Side-chain changes in a nanobody designed against a DUF2007 protein

The target was the DUF2007 domain-containing protein of Phocaeicola paurosaccharolyticus.

Target sequence: MTLKSLPQMQNSYQLAILKSILDDEEIPYFVRNENLSAAYGFIPDFQEELQVSEENYDRAIEIIKKGFPEITIE

Starting nanobody, numbered sequentially rather than by an antibody scheme: QVQLVESGGGLVQPGGSLRLSCAASGFTFRDYAMNWYRQVPGQGLEWVTSILKTGKIFYADSVKGRFTVSRDNPKSTVSLQMNSLKPEDTGVYYCMAVDFGRDPNSHWGQGTQVTVSS

Backbone model:
Amino acid sequence: MTLKSLPQMQNSYQLAILKSILDDEEIPYFVRNENLSAAYGFIPDFQEELQVSEENYDRAIEIIKKGFPEITIE
Amino acid sequence: QVQLVESGGGLVQPGGSLRLSCAASGFTFRDYAMNWYRQVPGQGLEWVTSILKTGKIFYADSVKGRFTVSRDNPKSTVSLQMNSLKPEDTGVYYCMAVDFGRDPNSHWGQGTQVTVSS
Repeated sequence: MTLKSLPQMQNSYQLAILKSILDDEEIPYFVRNENLSAAYGFIPDFQEELQVSEENYDRAIEIIKKGFPEITIE
Repeated sequence: QVQLVESGGGLVQPGGSLRLSCAASGFTFRDYAMNWYRQVPGQGLEWVTSILKTGKIFYADSVKGRFTVSRDNPKSTVSLQMNSLKPEDTGVYYCMAVDFGRDPNSHWGQGTQVTVSS
């Protein structure tokens, strides 16, 4: 199984909403914490990297585009 | 056939309240996440709140504690109760519907003007 990283959310609320949508759509995702907090002295939830299978990547991207029009992708 | 129609906007003094409503037709309402966005003068589109098909609710920090979103699936409506309104809440409020499963499109209403002025 090849994992691909999803675009970064702008804040913790967008990230929480995205996780809830992926759960509701039964799309498995994996959380990978970036070690950013050690470098900058904070621990923000929205710094988490979400990964999905290559099979689900296009659908997850479509979810982000439709659900978060305020986020520019590409 | 898909329609979203916002209503309830108007002019209100700071500290006042308004209740916005969004009437939906032409789709299976219970399967859609419902969202409120606003266009603030001189700024881009700002997310305000979302209520997912499961009933999970999320608010922007700027409105949390002052705004309350709700949905009535049998009536195909989503409502936004706005309390303790501030001048920075001024804008055009849009209802938006998204079905993450089947519908390829997000659907937007035409907007309702909210003006908060002293």

All structures and binding effects described here came from computation, not from measurement.

Design 1. The changes p.Asp99Glu, p.Phe100Leu and p.Asp103Ile, all in the binder's CDR3 loop, were together predicted to be very harmful. In the starting design, Phe100 lay against target Ile21, Glu25, Ile63 and Gly67, while the backbones of binder Asp99 and Asp103 hydrogen-bonded to target Lys66. The variant could not be placed reliably on the target. Loss of the ring from a largely nonpolar patch was a plausible cause, though the three changes were not separated.

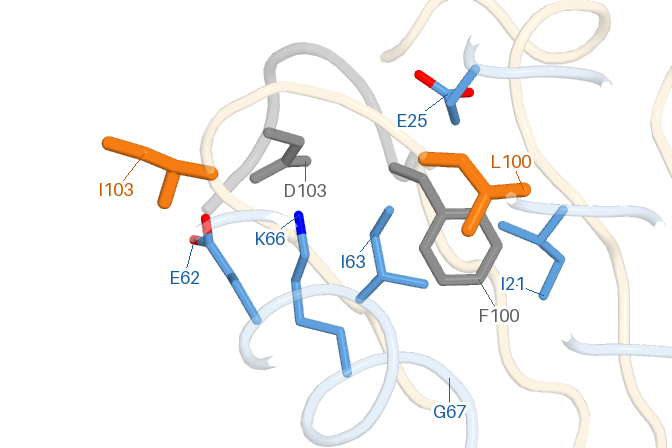
Changes p.Phe100Leu and p.Asp103Ile laid onto the earlier pose near target Ile21, Ile63 and Lys66, with old side chains gray, new ones orange and target residues blue. Dashes in these pictures mark polar contacts in a single prediction; the description keeps to bonds found in a majority of the models.

Design 2. A single change in CDR2, p.Phe58Leu, gave a design far inferior to the start by the score. The phenylalanine had covered Ala16 and Ile17 on a target helix, and with leucine no dependable binding arrangement emerged. Since leucine is also hydrophobic, the size or flat face of the ring probably mattered.

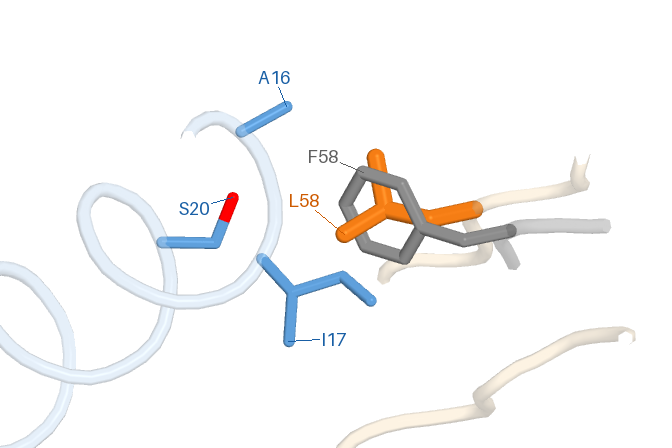
The change p.Phe58Leu beside target Ala16, Ile17 and Ser20.

Design 3. The CDR2 change p.Ser50Gly was predicted to be harmless but brought no gain, so the start remained the running best. Serine had only grazed target Ile17, and glycine made no lasting contact. Elsewhere, binder Asp61 lost its hydrogen bond to target Tyr13. Neither that bond nor the serine side chain appeared to contribute much.

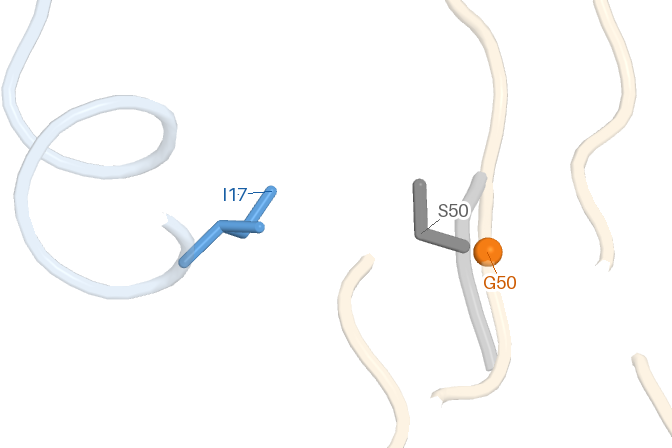
The change p.Ser50Gly next to target Ile17.

Design 4. Combining p.Phe58His, p.Val98Ile and p.Ser106Ala left the design far inferior by the score. Before the changes, binder Phe58 rested on target Ala16 and Ile17, Val98 leaned on target Lys66, and Ser106 hydrogen-bonded to that lysine's backbone. The new complex was too uncertain to yield contacts. A smaller, more polar ring at position 58 may have suited the nonpolar surface poorly, but the other changes could have shared the blame.

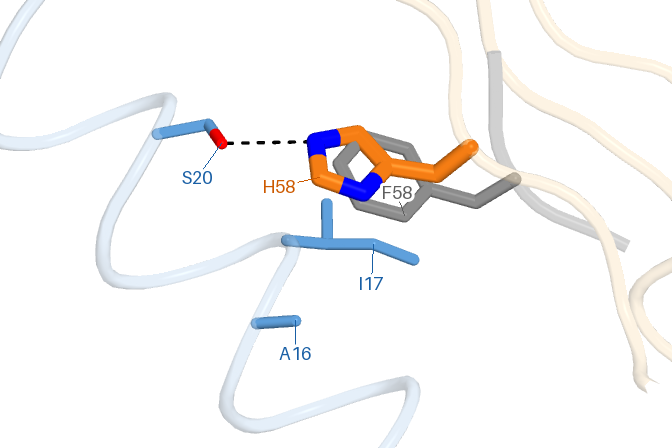
The change p.Phe58His with target Ala16, Ile17 and Ser20.

Design 5. The pair p.Ser50Arg and p.Leu52Val was predicted to be severely harmful. Both original CDR2 residues made only light contact, Ser50 with target Ile17 and Leu52 with target Ser20, Ile21 and Asp24. Losing such contacts hardly explained why the variant found no convincing position on the target. One possibility was that a long, charged arginine fitted badly beside the target's isoleucine.

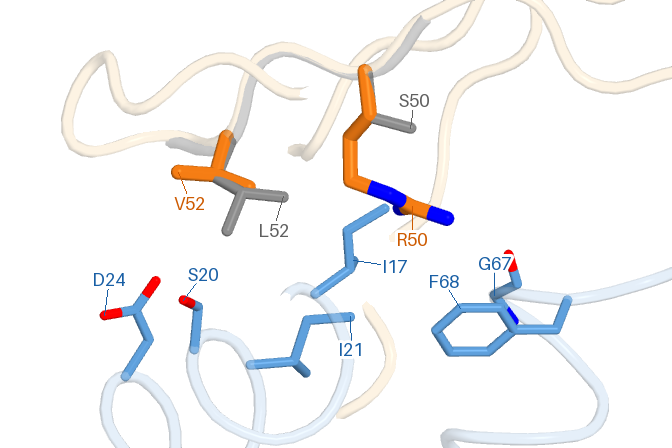
Changes p.Ser50Arg and p.Leu52Val superimposed on the earlier pose, near target Ile17, Ser20, Ile21 and Asp24.

Design 6. On its own, p.Ser50Tyr was predicted to be helpful. Where serine had scarcely reached target Ile17, the tyrosine settled against it and also hydrogen-bonded to the backbone of target Gly67. The gain probably came from filling unused space with a side chain that offered both a nonpolar face and a polar tip. This design became the running best.

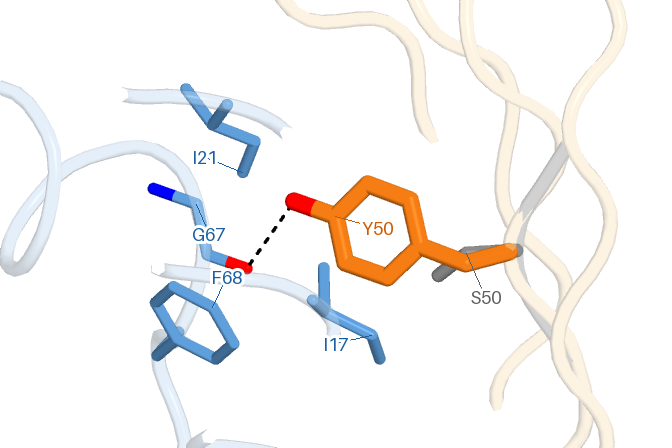
The change p.Ser50Tyr among target Ile17, Ile21, Gly67 and Phe68.

Design 7. With p.Leu52Pro, p.Phe100Gln and p.Pro104Val, the design was far inferior by the score to the new running best. There, binder Leu52 and Phe100 both lay against target Ile21, and binder Pro104 brushed target Lys66. No trustworthy complex was obtained for the variant. Glutamine put a polar amide in place of a well-seated ring, and adding or removing proline could have reshaped either loop.

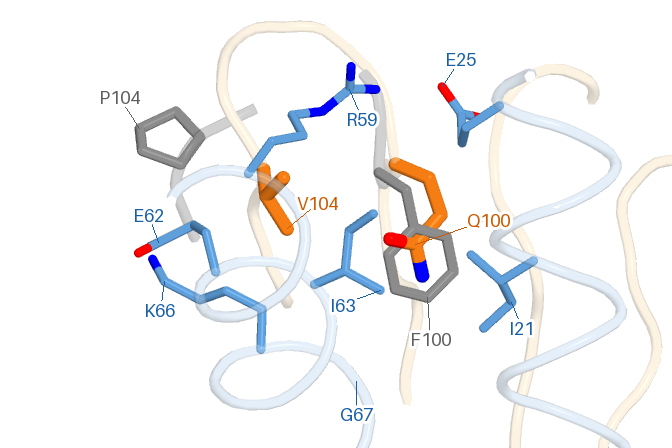
Changes p.Phe100Gln and p.Pro104Val near target Ile21, Glu25, Ile63 and Lys66.

Design 8. The set p.Leu52Phe, p.Phe100Val and p.Ser106Gly was predicted to be strongly harmful. It altered both binder residues covering target Ile21 and removed the hydroxyl that bonded to the backbone of target Lys66. The binder's placement became uncertain. Valine was probably too short to span target Ile21 and Ile63, and a new ring at binder position 52 did not rescue the combination.

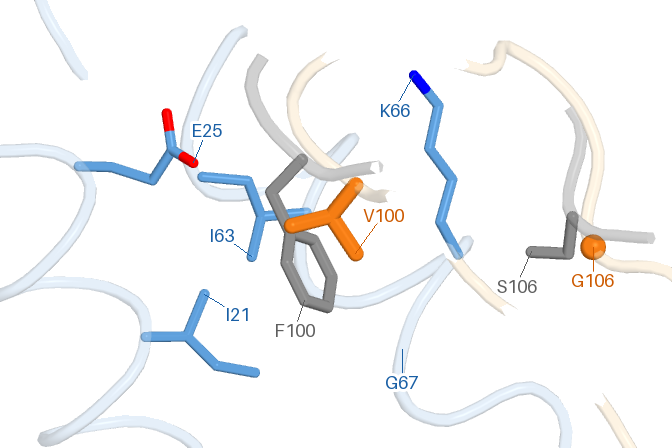
Changes p.Phe100Val and p.Ser106Gly with target Ile21, Ile63, Lys66 and Gly67.

Design 9. Together, p.Tyr50Leu, p.Phe100Met and p.Ser106Asp proved greatly inferior by the score. The model settled on no reliable complex, leaving only the old contacts as a guide. Leucine could not reproduce the tyrosine's hydrogen bond to target Gly67, and flexible methionine lacked the flat surface that had met target Ile21 and Ile63. Aspartate also replaced the serine bonded to target Lys66. Any of these might have contributed.

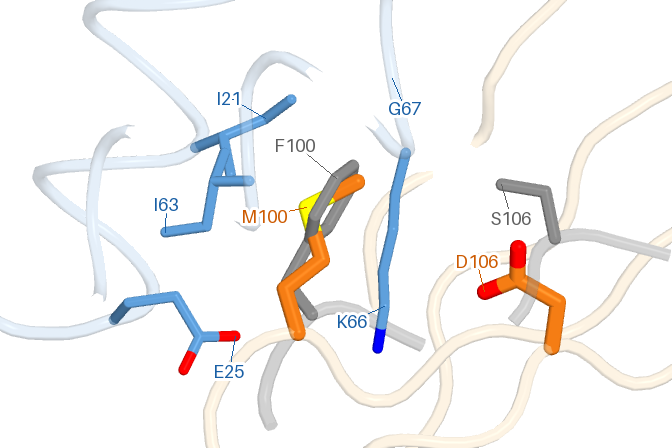
Changes p.Phe100Met and p.Ser106Asp beside target Ile21, Glu25, Ile63 and Lys66.

Design 10. Two conservative changes, p.Lys53Arg and p.Phe100Tyr, were predicted to be harmful. Binder Lys53 had formed a salt bridge with target Glu25, whereas arginine merely skimmed target Asp24. Tyrosine kept the phenylalanine's contacts with target Ile21, Glu25, Ile63 and Gly67. The broken salt bridge was the most visible explanation, although a cost from the added hydroxyl could not be excluded. Keeping the charge had not kept the ion pair.

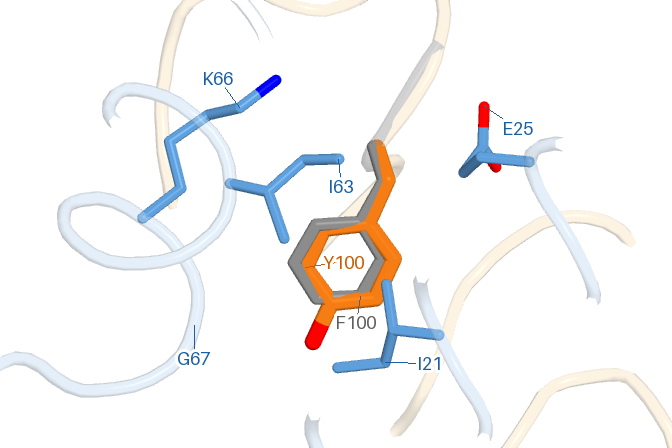
The change p.Phe100Tyr among target Ile21, Glu25, Ile63 and Gly67.

Design 11. Enlarging a CDR2 ring through p.Phe58Trp left the design about level with the running best by the score. Tryptophan covered target Ala16, Ile17 and Ser20, just as phenylalanine did in that background. Set beside the leucine of design 2, this suggested that the site favored a broad aromatic face and accepted either ring. The change was not retained at this step.

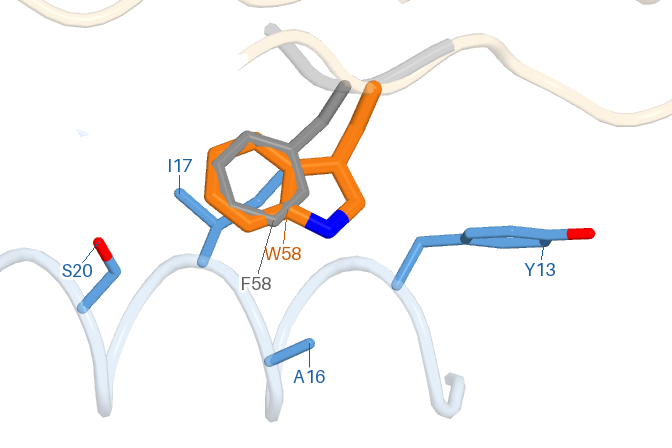
The change p.Phe58Trp alongside target Tyr13, Ala16, Ile17 and Ser20.

Design 12. The adjacent changes p.Phe100Lys and p.Gly101His were predicted to be highly harmful. Binder Gly101 had made only glancing contact with target Glu25, while Phe100 had also engaged target Ile21, Ile63 and Gly67. The variant had no well-defined binding geometry. Although lysine could in principle pair with the glutamate, a charge was probably a poor substitute for a ring between two isoleucines. The histidine's share was unknown.

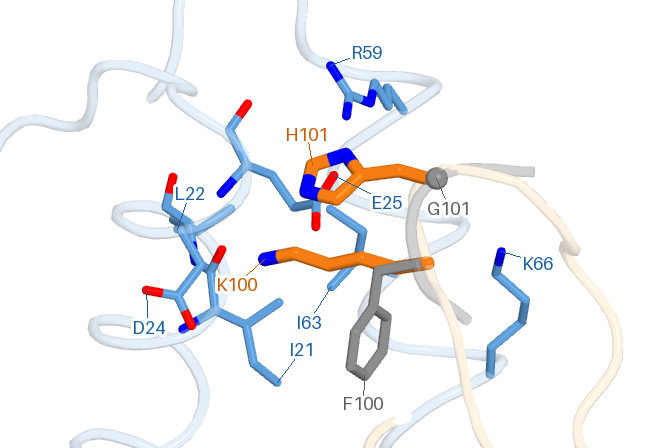
Changes p.Phe100Lys and p.Gly101His laid onto the earlier pose, near target Ile21, Glu25, Arg59 and Ile63.

Design 13. Introducing p.Gly101Arg and p.Pro104Ile made the design superior by the score. Proline had only brushed target Lys66, but isoleucine nestled against target Arg59, Glu62, Ile63 and Lys66. Binder Arg101 stayed at the fringe of target Glu25 and Arg59. The hydrogen bonds from binder Asp99, Asp103 and Ser106 to target Lys66 all disappeared. Wider packing plausibly outweighed their loss, since even charged side chains offer nonpolar stems. Both changes entered the running best.

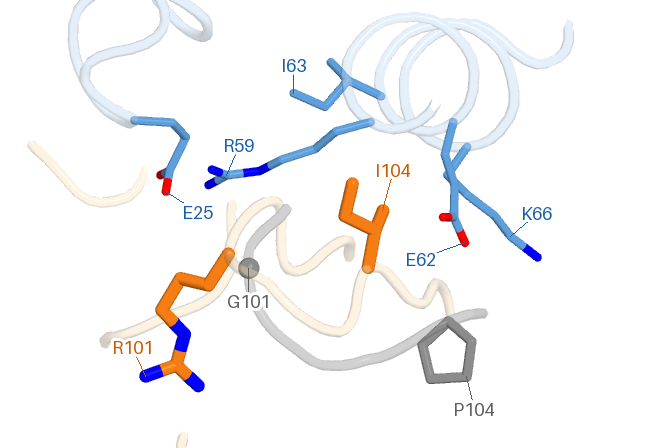
Changes p.Pro104Ile and p.Gly101Arg with target Glu25, Arg59, Glu62, Ile63 and Lys66.

Design 14. Applied to that design, p.Phe100Leu and p.Arg101Lys were predicted to be very harmful. Leucine still reached target Ile21 and Ile63 but gave up the ring's contacts with target Glu25 and Gly67. Lysine, like arginine, touched target Glu25 and Arg59 only lightly. The contacts therefore pointed to reduced coverage at binder position 100 as the likelier cause, without proving it.

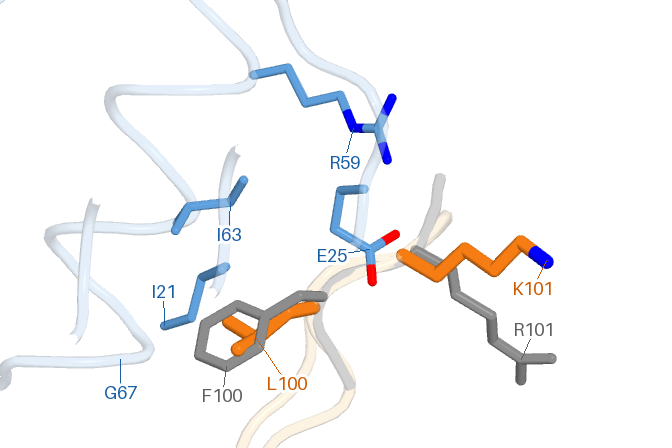
Changes p.Phe100Leu and p.Arg101Lys near target Ile21, Glu25, Arg59, Ile63 and Gly67.

Design 15. A design carrying p.Phe58Ile, p.Phe100Trp and p.Arg102Pro was far inferior by the score. Isoleucine kept target Ile17 but lost Ala16, tryptophan added target Lys66 to the ring's partners, and proline removed a positive charge close to target Arg59. Binder Leu52 and Thr54 gained contacts with target Asp24, while binder Tyr37 lost its packing on target Glu70 and binder Asp61 parted from target Tyr13. Such scattered differences suggested a shifted fit, for which the new contacts did not compensate.

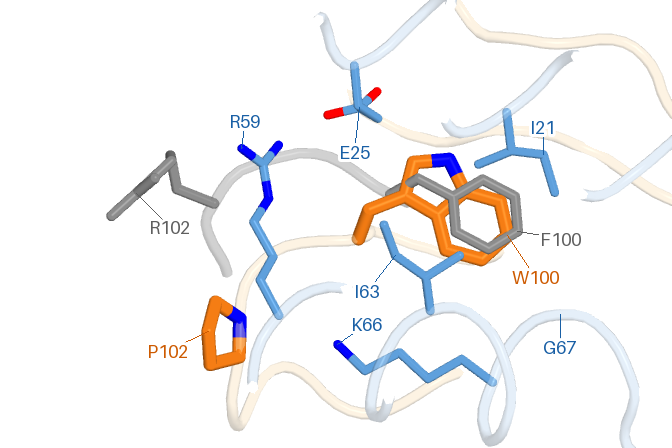
Changes p.Phe100Trp and p.Arg102Pro beside target Ile21, Arg59, Ile63 and Lys66.

Design 16. The combination of p.Tyr50Val, p.Phe58Trp and p.Met96Tyr was predicted to be helpful. Valine stayed against target Ile17 but surrendered the hydrogen bond to target Gly67, and tryptophan covered target Ser20 as well as Ala16 and Ile17. In CDR3, Tyr96 kept methionine's contact with target Pro69, lay along target Lys66 and hydrogen-bonded to its backbone. Binder Asp61 lost contact with target Tyr13. The new tyrosine may have taken over the role of gripping the end of the target helix, though its effect was not isolated. All three changes were carried into the running best.

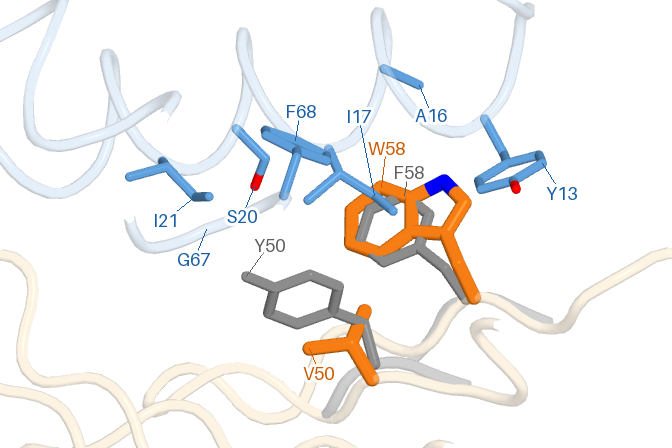
Changes p.Phe58Trp and p.Tyr50Val among target Ala16, Ile17, Ser20 and Gly67.

Design 17. By itself, p.Ser106Thr was predicted to be harmless, with no clear benefit. Threonine pressed against target Lys66, which serine had only grazed, but binder Val98 lost its packing on the same lysine. One contact seemed to have been traded for another, and the running best kept serine.

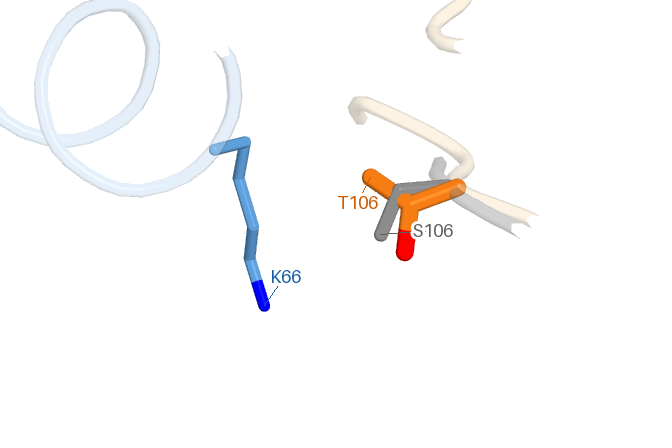
The change p.Ser106Thr next to target Lys66.

Design 18. The changes p.Leu52Pro, p.Thr54Ser and p.Tyr96His produced a design much inferior by the score. In CDR2, position 52 let go of target Ile21, position 54 lost its faint contact with target Asp24, and the salt bridge from binder Lys53 to target Glu25 broke. Histidine retained the backbone hydrogen bond to target Lys66 and the contact with Pro69, but no longer packed against the lysine. Binder Asp61 regained target Tyr13 without rescuing the design. Distortion of CDR2 by proline was a reasonable, unproven explanation.

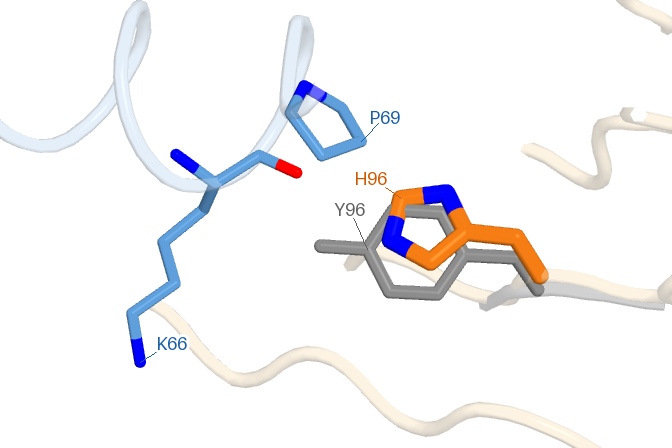
The change p.Tyr96His with target Lys66 and Pro69.

Design 19. After p.Arg101Ser, the design was neither superior nor inferior by the score, and the running best stood. Serine skirted target Glu25 and Arg59 as arginine had. The backbone of binder Phe100 gained a hydrogen bond to target Arg59, and binder Asp61 rejoined target Tyr13, to no evident advantage. The arginine thus appeared dispensable, which supported Ile104 as the likelier source of the gain in design 13.

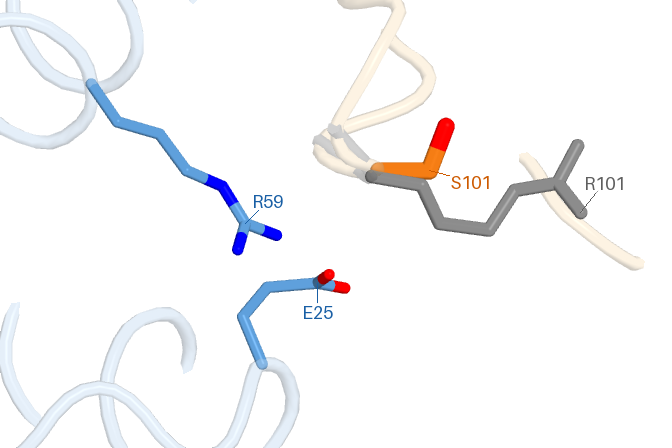
The change p.Arg101Ser near target Glu25 and Arg59.

The best overall was design 16, which was far superior to the start by the score and had a confidently predicted interface. It differed from the start by p.Ser50Val, p.Phe58Trp, p.Met96Tyr, p.Gly101Arg and p.Pro104Ile.

Final sequence: QVQLVESGGGLVQPGGSLRLSCAASGFTFRDYAMNWYRQVPGQGLEWVTVILKTGKIWYADSVKGRFTVSRDNPKSTVSLQMNSLKPEDTGVYYCYAVDFRRDINSHWGQGTQVTVSS

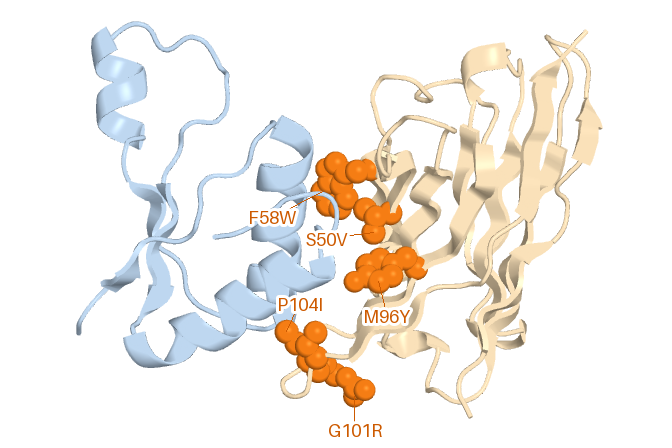
The whole final complex, with the target pale blue, the binder pale orange and side chains that differ from the start as orange spheres.

The predictions favored a binder that covered the nonpolar surface of the target's helices with closely fitting side chains. At binder position 100 they favored phenylalanine, spanning target Ile21, Glu25, Ile63 and Gly67. Every design that replaced it fared worse, although each also carried other changes. Position 58 called for a large aromatic side chain, phenylalanine or tryptophan, over target Ala16 and Ile17. At position 50, tyrosine improved on serine against target Ile17, and valine served when accompanied by binder Trp58 and Tyr96.

Around target Lys66, the favored combinations placed isoleucine at binder position 104, along target Glu62 and Ile63, and tyrosine at position 96, where it combined packing with a backbone hydrogen bond. They also preserved binder Val98 on target Lys66, binder Leu52 on target Ile21, and the salt bridge from binder Lys53 to target Glu25. The binder's framework residues were never varied, but they completed the interface, with Trp47 on target Tyr13 and Ile17, Tyr37 on target Pro69 and Glu70, and Trp108 on target Pro69.

The predictions argued against aliphatic replacements for the rings at binder positions 58 and 100. On the evidence of combined changes only, they also disfavored polar or charged residues at 100, proline at 52, and arginine at 50 or 53. Exchanging arginine for serine at 101, or serine for threonine at 106, mattered little. On the whole, predicted binding appeared to depend more on well-fitted nonpolar surface than on keeping every peripheral hydrogen bond.